Engineer: The target is a putative transcription regulator with an HTH domain, from Acidobacteriota.

Target sequence: MEKMAVKAINKAAYGRLLLRTLPCLIETEEENGRVVAFLEKLDTRGDLTAEEEKLAELLTLLVRQFEDTHYQLGEASPVEALRAFMEFRSLRQRDLIPVFGASSVVSDVLNGKRSISKTHARKLAEFFHASISHFI

Starting minibinder: GPSPIAILKLNRSQHAFAPIAVRGYKVLMAFEAVEKKMGGKDPEIEEFKKKIKEYARRLIELIEEDDFEEFEKVYKKLEKTLEEAEKLLEKLNN

Modelled complex:
């Protein structure tokens, strides 16, 4: 009975890539820009080795982490953001009841009578596929 | 599956949509306030409102379609439309 070989990355080749790139948590925009530029070079070249694909997956995670936590939304208030998302997705107040639990809570939030709690901000971010920072 | 860079471009599109959507919404609300003071609708204002809504809704569709290249093109059109609309609002508030 023949055993099927499972393909794996070459650890020495992957180690050399890690040494050249020194992946770390990204803490600055300058750092982020360098990592993105590296990913763009790989994407443009194409024809990636398995090791390069693995590294690109790691770097993508690091870039996404940085960009998701360092997003900026000018001077817009959370309610302004909510109303904008509703406007351009053609949503009515009743469509937000699953997020807020009751129509009166939705109305109070939209009219500025109740602030958006952190729990509700998280649910809105999930509902709209957007950064929580828009709603806090 | 999608490449790493495609994943990042889609994530960036979702992040980019929120600020320009808020900017667009603010312009729409400002135009509504101006037309209320005027006591009627202005054709130039109405054309801006139409374009802003059409472009913003198109951006949502492009995110759902994973078409980041067309997203960038429409984003720039919306951005330019908003710049022009904001200049008009500045004139009307003199």
């Amino acid at each position: 009975m023949e055993k099927m070989a499972v393909k794996a990355i070459n650890k020495a080749a992957y180690g050399r890539l890690l040494l050249r790139t020194l992946p770390c948590l990204i803490e600055t925009e300058e750092e982020n820009g360098r990592v993105v530029a590296f990913l763009e070079k790989l994407d443009t070249r194409g024809d990636l080795t398995a090791e390069e694909e693995k590294l690109a997956e790691l770097l993508t995670l690091l870039v996404r982490q940085f960009e998701d936590t360092h997003y900026q939304l000018g001077e817009a208030s959370p309610v302004e953001a909510l109303r904008a998302f509703m406007e351009f997705r053609s949503l009515r107040q009743r469509d937000l009841i699953p997020v807020f639990g009751a129509s009166s809570v939705v109305s109070d939030v939209l009219n500025g009578k109740r602030s958006i709690s952190k729990t509700h901000a998280r649910k809105l971010a999930e509902f709209f596929h957007a950064s929580i920072s828009h709603f806090i | 599956g999608p490449s790493p860079i495609a994943i990042l471009k889609l994530n960036r599109s979702q992040h980019a949509f929120a600020p320009i959507a808020v900017r667009g919404y603010k312009v729409l609300m400002a135009f509504e306030a101006v037309e209320k003071k005027m006591g009627g609708k202005d054709p130039e204002i109405e054309e801006f409102k139409k374009k802003i809504k059409e472009y913003a809704r198109r951006l949502i569709e492009l995110i759902e379609e994973d078409d980041f290249e067309e997203f960038e093109k429409v984003y720039k059109k919306l951005e330019k439309t908003l710049e022009e609309a904001e200049k008009l609002l500045e004139k009307l508030n003199n």

Analyst: All structures and binding effects here are model predictions, not experimental findings.

Engineer: What does Pro4→Tyr + Lys26→Arg do in the binder's first helix?

Analyst: The pair is predicted to boost binding and becomes the reference. Pro4 rested on target Thr60, whereas the larger Tyr4 reaches Leu39, Asp43, Ala56 and Glu57, and its backbone hydrogen-bonds to Asp43. Arg26 keeps the salt bridge to target Glu80 and adds packing. Either mutation could account for the gain.

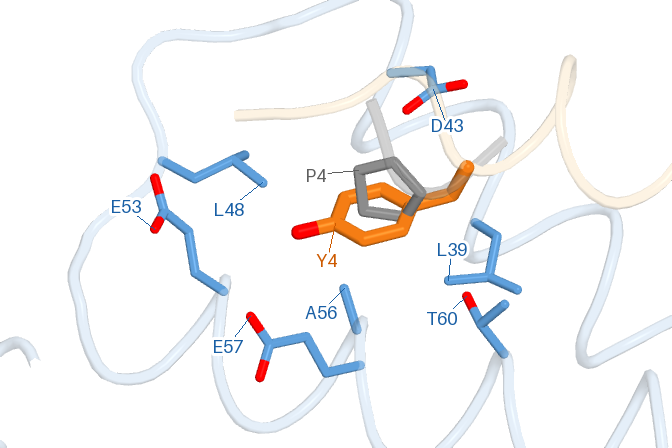
Pro4→Tyr near target Leu39, Asp43, Ala56 and Glu57, with the old side chain gray, the new one orange and target residues blue. In every panel, a dashed line is a polar contact in that particular model; the text counts only contacts that most of the models share.

Engineer: And Ala18→Arg, midway along that helix?

Analyst: That is computed to be strongly unfavorable. Ala18 sits against target Phe85 and His134. Arginine keeps His134, reaches Ala81 and hydrogen-bonds to the Ala76 backbone, but loses Phe85. A long, charged side chain probably fits this spot poorly.

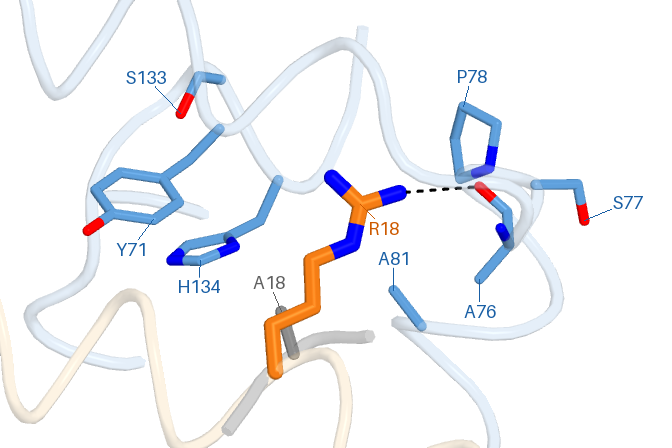
Ala18→Arg with target Ala76, Ala81 and His134.

Engineer: What about Lys53→Arg, in the second helix?

Analyst: Predicted binding is essentially unchanged, so Lys53 stays. Both residues form a salt bridge with target Glu87, suggesting that either positive side chain serves.

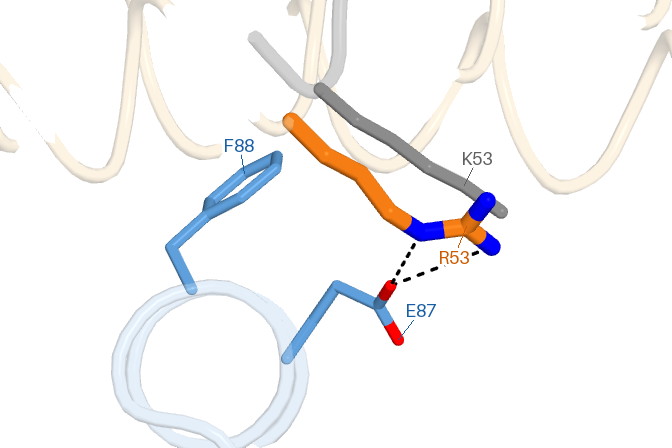
Lys53→Arg beside target Glu87 and Phe88.

Engineer: How does Arg26→Lys + Ile60→Glu compare?

Analyst: It is predicted to diminish binding. Lys26 still pairs with target Glu80 but no longer packs against it. Glu60 gains a salt bridge to target Arg89 while giving up isoleucine's contact with Phe88. The new charge pair apparently cannot make up for the lost packing.

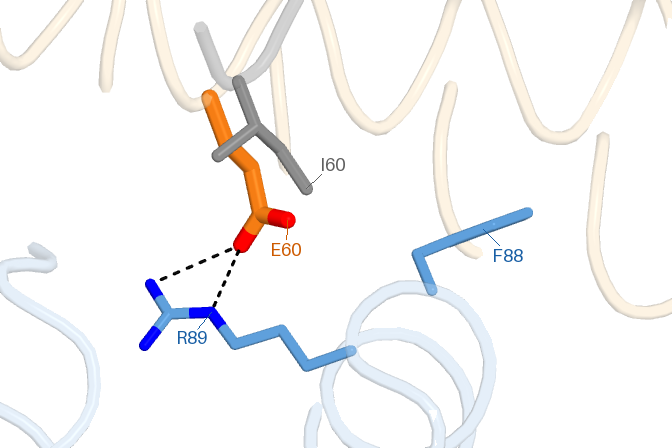
Ile60→Glu beside target Phe88 and Arg89.

Engineer: Suppose we take Ala18→Asn + Arg57→Phe.

Analyst: The combination is computed to be unfavorable. Asn18 only grazes target Phe85 and loses alanine's packing on His134. In the second helix, Arg57 lay against target Phe88 and hydrogen-bonded to Ser90, while Phe57 merely brushes Phe88. Both sites loosen, so either could be responsible.

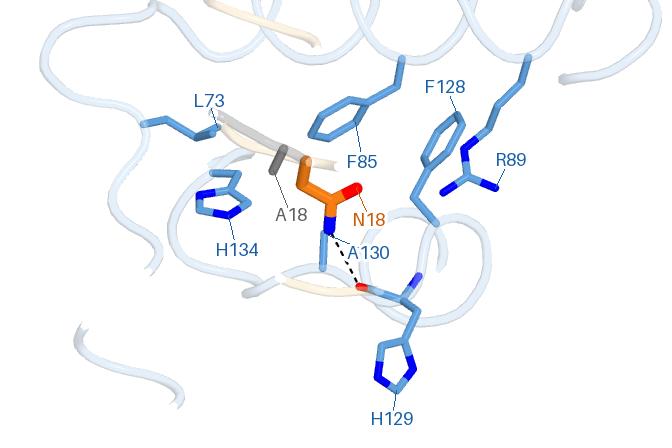
Ala18→Asn near target Leu73, Phe85, Ala130 and His134.

Engineer: What happens with Gln14→Glu + Arg57→Lys?

Analyst: Together they are predicted to diminish binding. Gln14 packs on target His129 and hydrogen-bonds to its backbone. Glutamate lacks the amide's hydrogen-bond donor, which may explain why it makes only glancing contact. Lys57 also loses the Ser90 bond and most of its contact with Phe88.

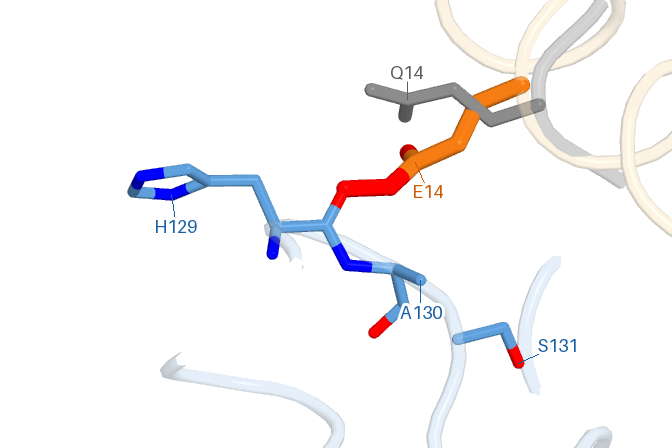
Gln14→Glu near target His129, Ala130 and Ser131.

Engineer: Does Leu10→Lys matter?

Analyst: It is computed to be neutral and is not kept. Neither side chain makes steady contact with the target, which probably explains the tolerance.

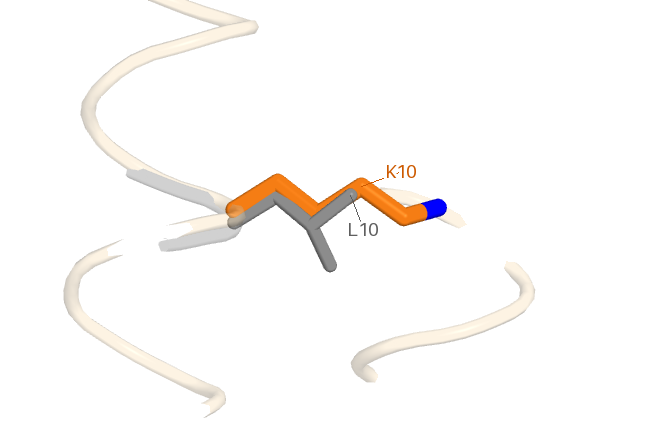
Leu10→Lys, with no target residue close enough to draw.

Engineer: What about Arg57→Pro?

Analyst: Predicted binding stays about level, and Arg57 remains. Proline still packs against target Phe88 but drops the hydrogen bond to Ser90, so that bond looks dispensable.

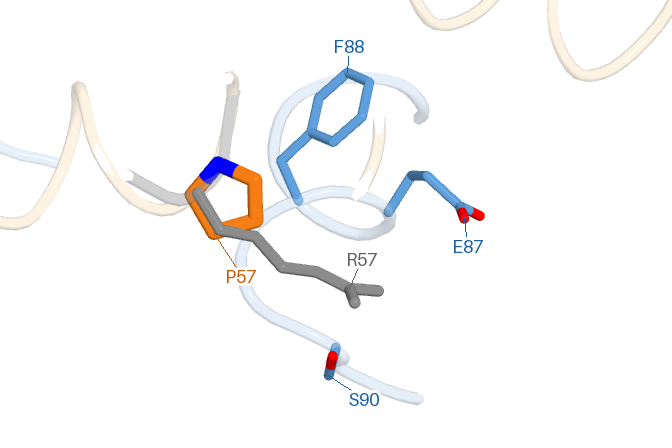
Arg57→Pro near target Glu87, Phe88 and Ser90.

Engineer: How does Asn11→Ile + Ala56→Ile fare, with a mutation in each helix?

Analyst: It is predicted to diminish binding sharply. Ile11 trades asparagine's hydrogen bond to target Asp68 for packing on Arg64. Ile56 touches target Phe88 as alanine did, but binder Ile52 and Arg57 lose that ring, despite some new contacts along the first helix. Crowding around Phe88 and the missing hydrogen bond are both plausible causes.

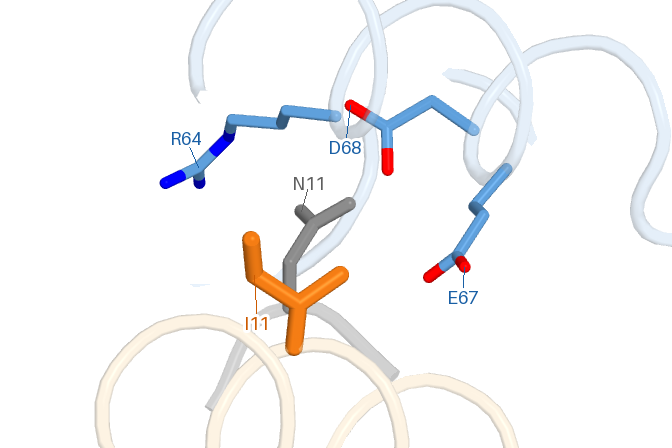
Asn11→Ile beside target Arg64, Glu67 and Asp68.

Engineer: And Asn11→His + Arg57→His?

Analyst: This pair is computed to be favorable and joins the reference. His11 preserves the hydrogen bond to target Asp68, adds one to the Arg64 backbone, and packs against Arg64 and Glu67. His57 loses Ser90 and hardly meets Phe88. The contacts point to His11, which combines polarity with a flat packing surface, though its effect is not isolated.

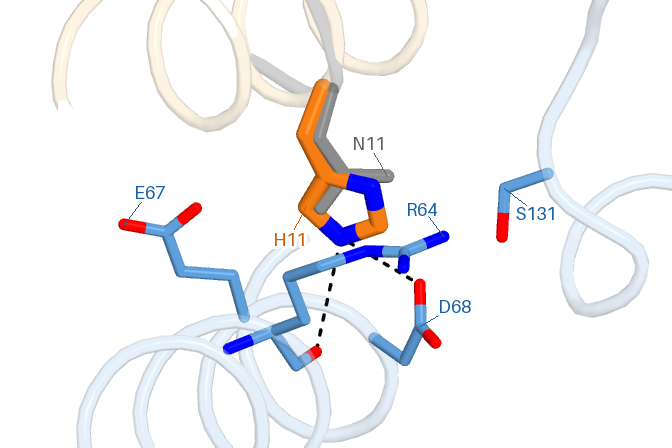
Asn11→His beside target Arg64, Glu67 and Asp68.

Engineer: What comes of Ser3→Arg + Ala18→Leu?

Analyst: The result is computed to be unfavorable. In the binder's opening loop, Ser3 hydrogen-bonds to target Asp43, a link Arg3 makes through its backbone. Leu18 keeps target His134 but swaps Phe85 for Ala81, as arginine did there. Even a hydrophobic replacement may be too bulky.

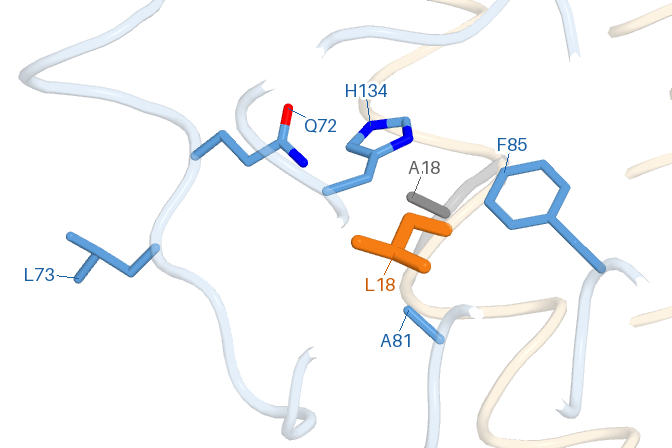
Ala18→Leu near target Ala81, Phe85 and His134.

Engineer: Then Ser3→Glu + Ala18→Ser?

Analyst: A large drop in binding is predicted, and the binder's placement is too uncertain to read new contacts. Glu3 might repel target Asp43, and Ser18 might bring an unwelcome hydroxyl to Phe85, but both ideas are conjecture.

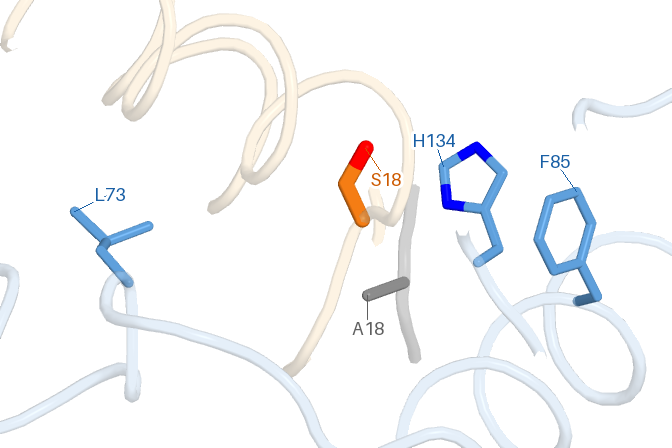
Ala18→Ser with target Leu73, Phe85 and His134.

Engineer: What is the effect of Leu8→Asn + Arg12→Ala, a helical turn apart?

Analyst: They are predicted to diminish binding. Leu8 covers target Thr60 and Val63, which the polar Asn8 only skims. Ala12 cannot replace arginine's salt bridge and packing with target Glu67. Hydrophobic and charged contacts disappear together, so their shares are unclear.

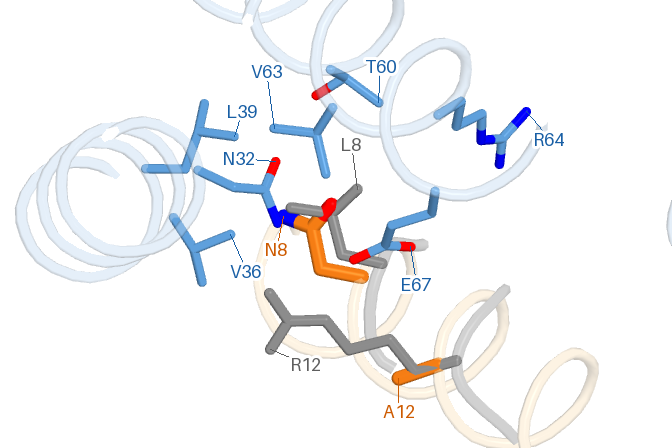
Leu8→Asn + Arg12→Ala near target Thr60, Val63 and Glu67.

Engineer: How about His15→Lys + Val22→Arg?

Analyst: That is computed to be highly unfavorable. His15 hydrogen-bonds to target Asp68 and the Tyr71 backbone and packs on Tyr71, whereas Lys15 makes only faint contacts. Arg22 retains valine's target partners, Ala76, Glu80 and Ala81. Losing the histidine seems the likelier cause, although arginine's bulk may contribute.

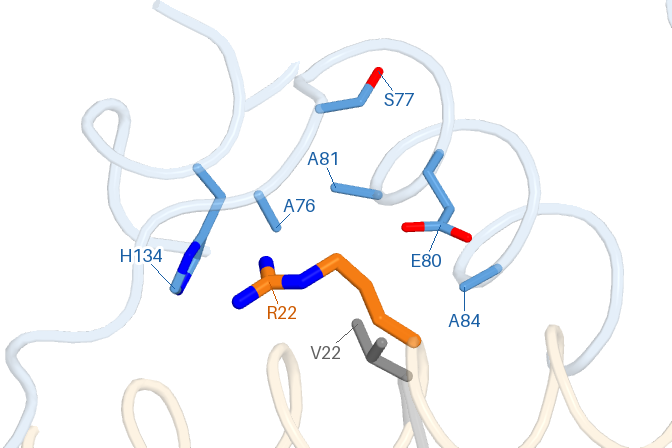
Val22→Arg near target Ala76, Glu80 and Ala81.

Engineer: What does Ile60→Ala do alone?

Analyst: It is predicted to diminish binding. Alanine still touches target Arg89 but no longer reaches Phe88, the same contact Glu60 lost. This supports a need for a sizeable hydrophobic side chain here.

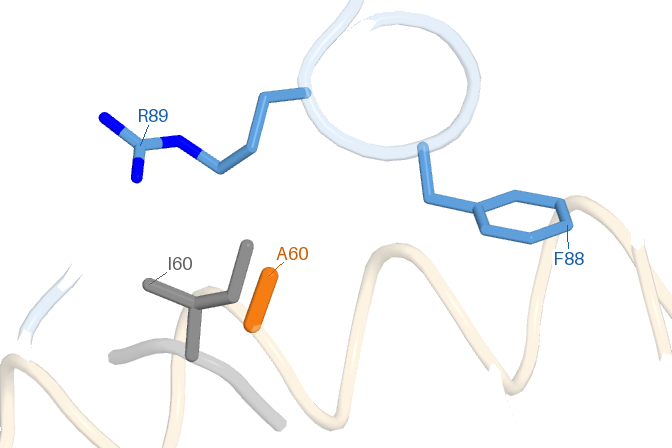
Ile60→Ala beside target Phe88 and Arg89.

Engineer: And Pro19→Lys, in the first helix?

Analyst: A boost in binding is predicted, so Lys19 enters the reference. Proline packed against target Leu73. Lysine scarcely touches it, while binder Ala18 picks up that contact and His11 loses its packing on target Glu67. These shifts do not clearly explain the gain, but removing a proline may let the helix settle better.

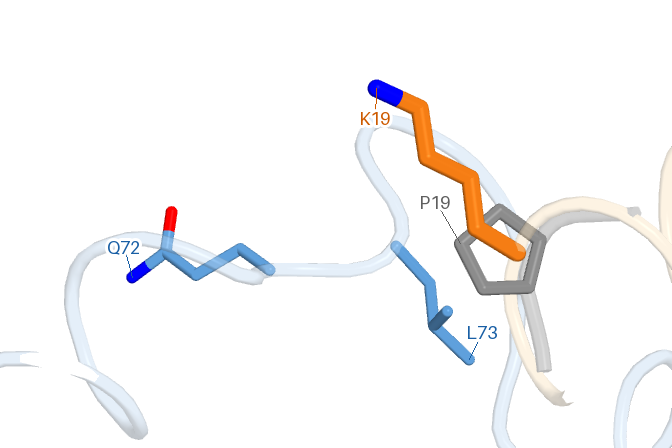
Pro19→Lys near target Gln72 and Leu73.

Engineer: What about Ala33→Lys + His57→Gln?

Analyst: The pair is computed to be roughly neutral and is not carried forward. Position 33 has no lasting target contact with either residue, and Gln57, like histidine, only brushes target Phe88.

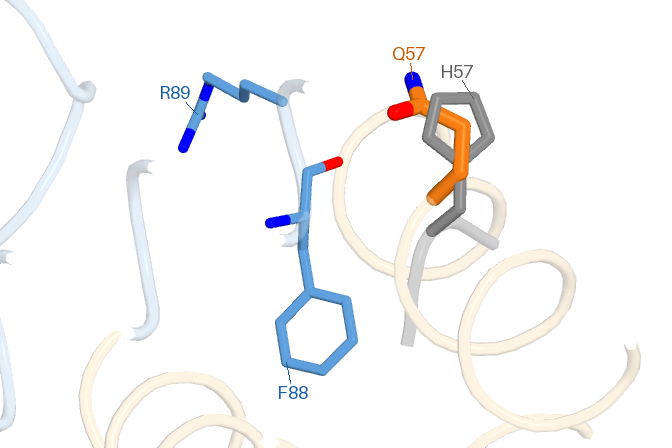
His57→Gln, from the paired mutation, near target Phe88 and Arg89.

Engineer: And His57→Gln by itself?

Analyst: Again there is no appreciable predicted change, so His57 stays. Glutamine lies lightly against target Phe88 and Ser90. Together with the previous round, this suggests that Lys33 has little effect too.

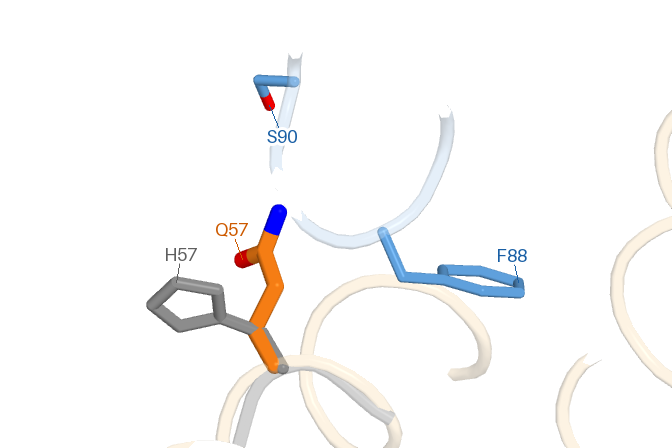
His57→Gln near target Phe88 and Ser90.

Engineer: How does Leu8→Arg + Ile60→Val turn out?

Analyst: It is computed to be unfavorable. Arg8 leaves target Thr60 and Val63 to pack on Val36 and form a salt bridge with Glu67. The shorter Val60 keeps target Arg89 but loses Phe88. As with Glu60, an added salt bridge does not seem to offset lost hydrophobic contact.

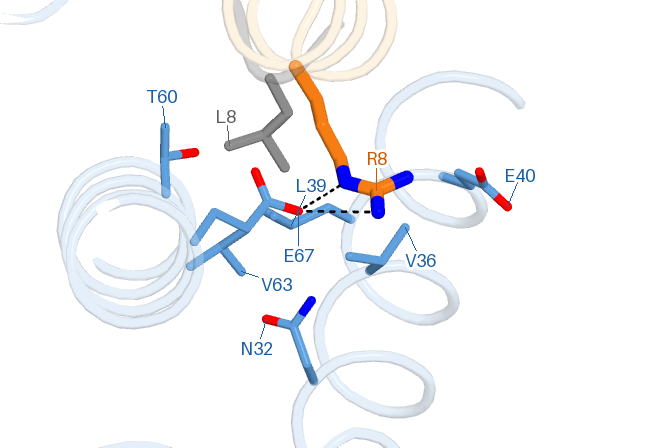
Leu8→Arg near target Val36, Thr60, Val63 and Glu67.

Engineer: Which design is best overall?

Analyst: The one carrying Pro4→Tyr + Asn11→His + Pro19→Lys + Lys26→Arg + Arg57→His. It is predicted to bind far better than the start, with a confidently modelled interface.

Final sequence: GPSYIAILKLHRSQHAFAKIAVRGYRVLMAFEAVEKKMGGKDPEIEEFKKKIKEYAHRLIELIEEDDFEEFEKVYKKLEKTLEEAEKLLEKLNN

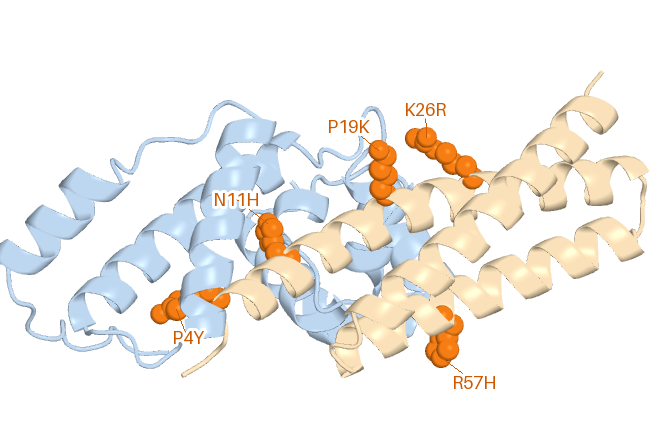
The final complex, with the target pale blue, the binder pale orange and side chains that differ from the start as orange spheres.

Engineer: So what does this target want from a binder?

Analyst: The predictions favor a long first helix that mixes hydrophobic packing with well-placed polar groups. Near its start, aromatic Tyr4 and aliphatic Ile5 and Leu8 cover the target surface around Leu39, Ala56, Thr60 and Val63. His11, Gln14 and His15 hydrogen-bond to target Asp68, His129 and His134. Positive side chains at binder positions 12, 26 and 53 meet target Glu67, Glu80 and Glu87.

Around target Phe85 and Phe88, the predictions favor close nonpolar packing, with alanine at binder positions 18 and 56 and isoleucine at 60. Lysine is preferred to proline at 19, while 10, 33 and 57 accept some variation.

They argue against enlarging Ala18, shortening Ile60, and trading hydrophobic contact for a salt bridge. Replacing Leu8 or His15 and adding bulk at 56 also look risky, though that evidence, like the support for Tyr4, His11 and Arg26, comes only from paired mutations.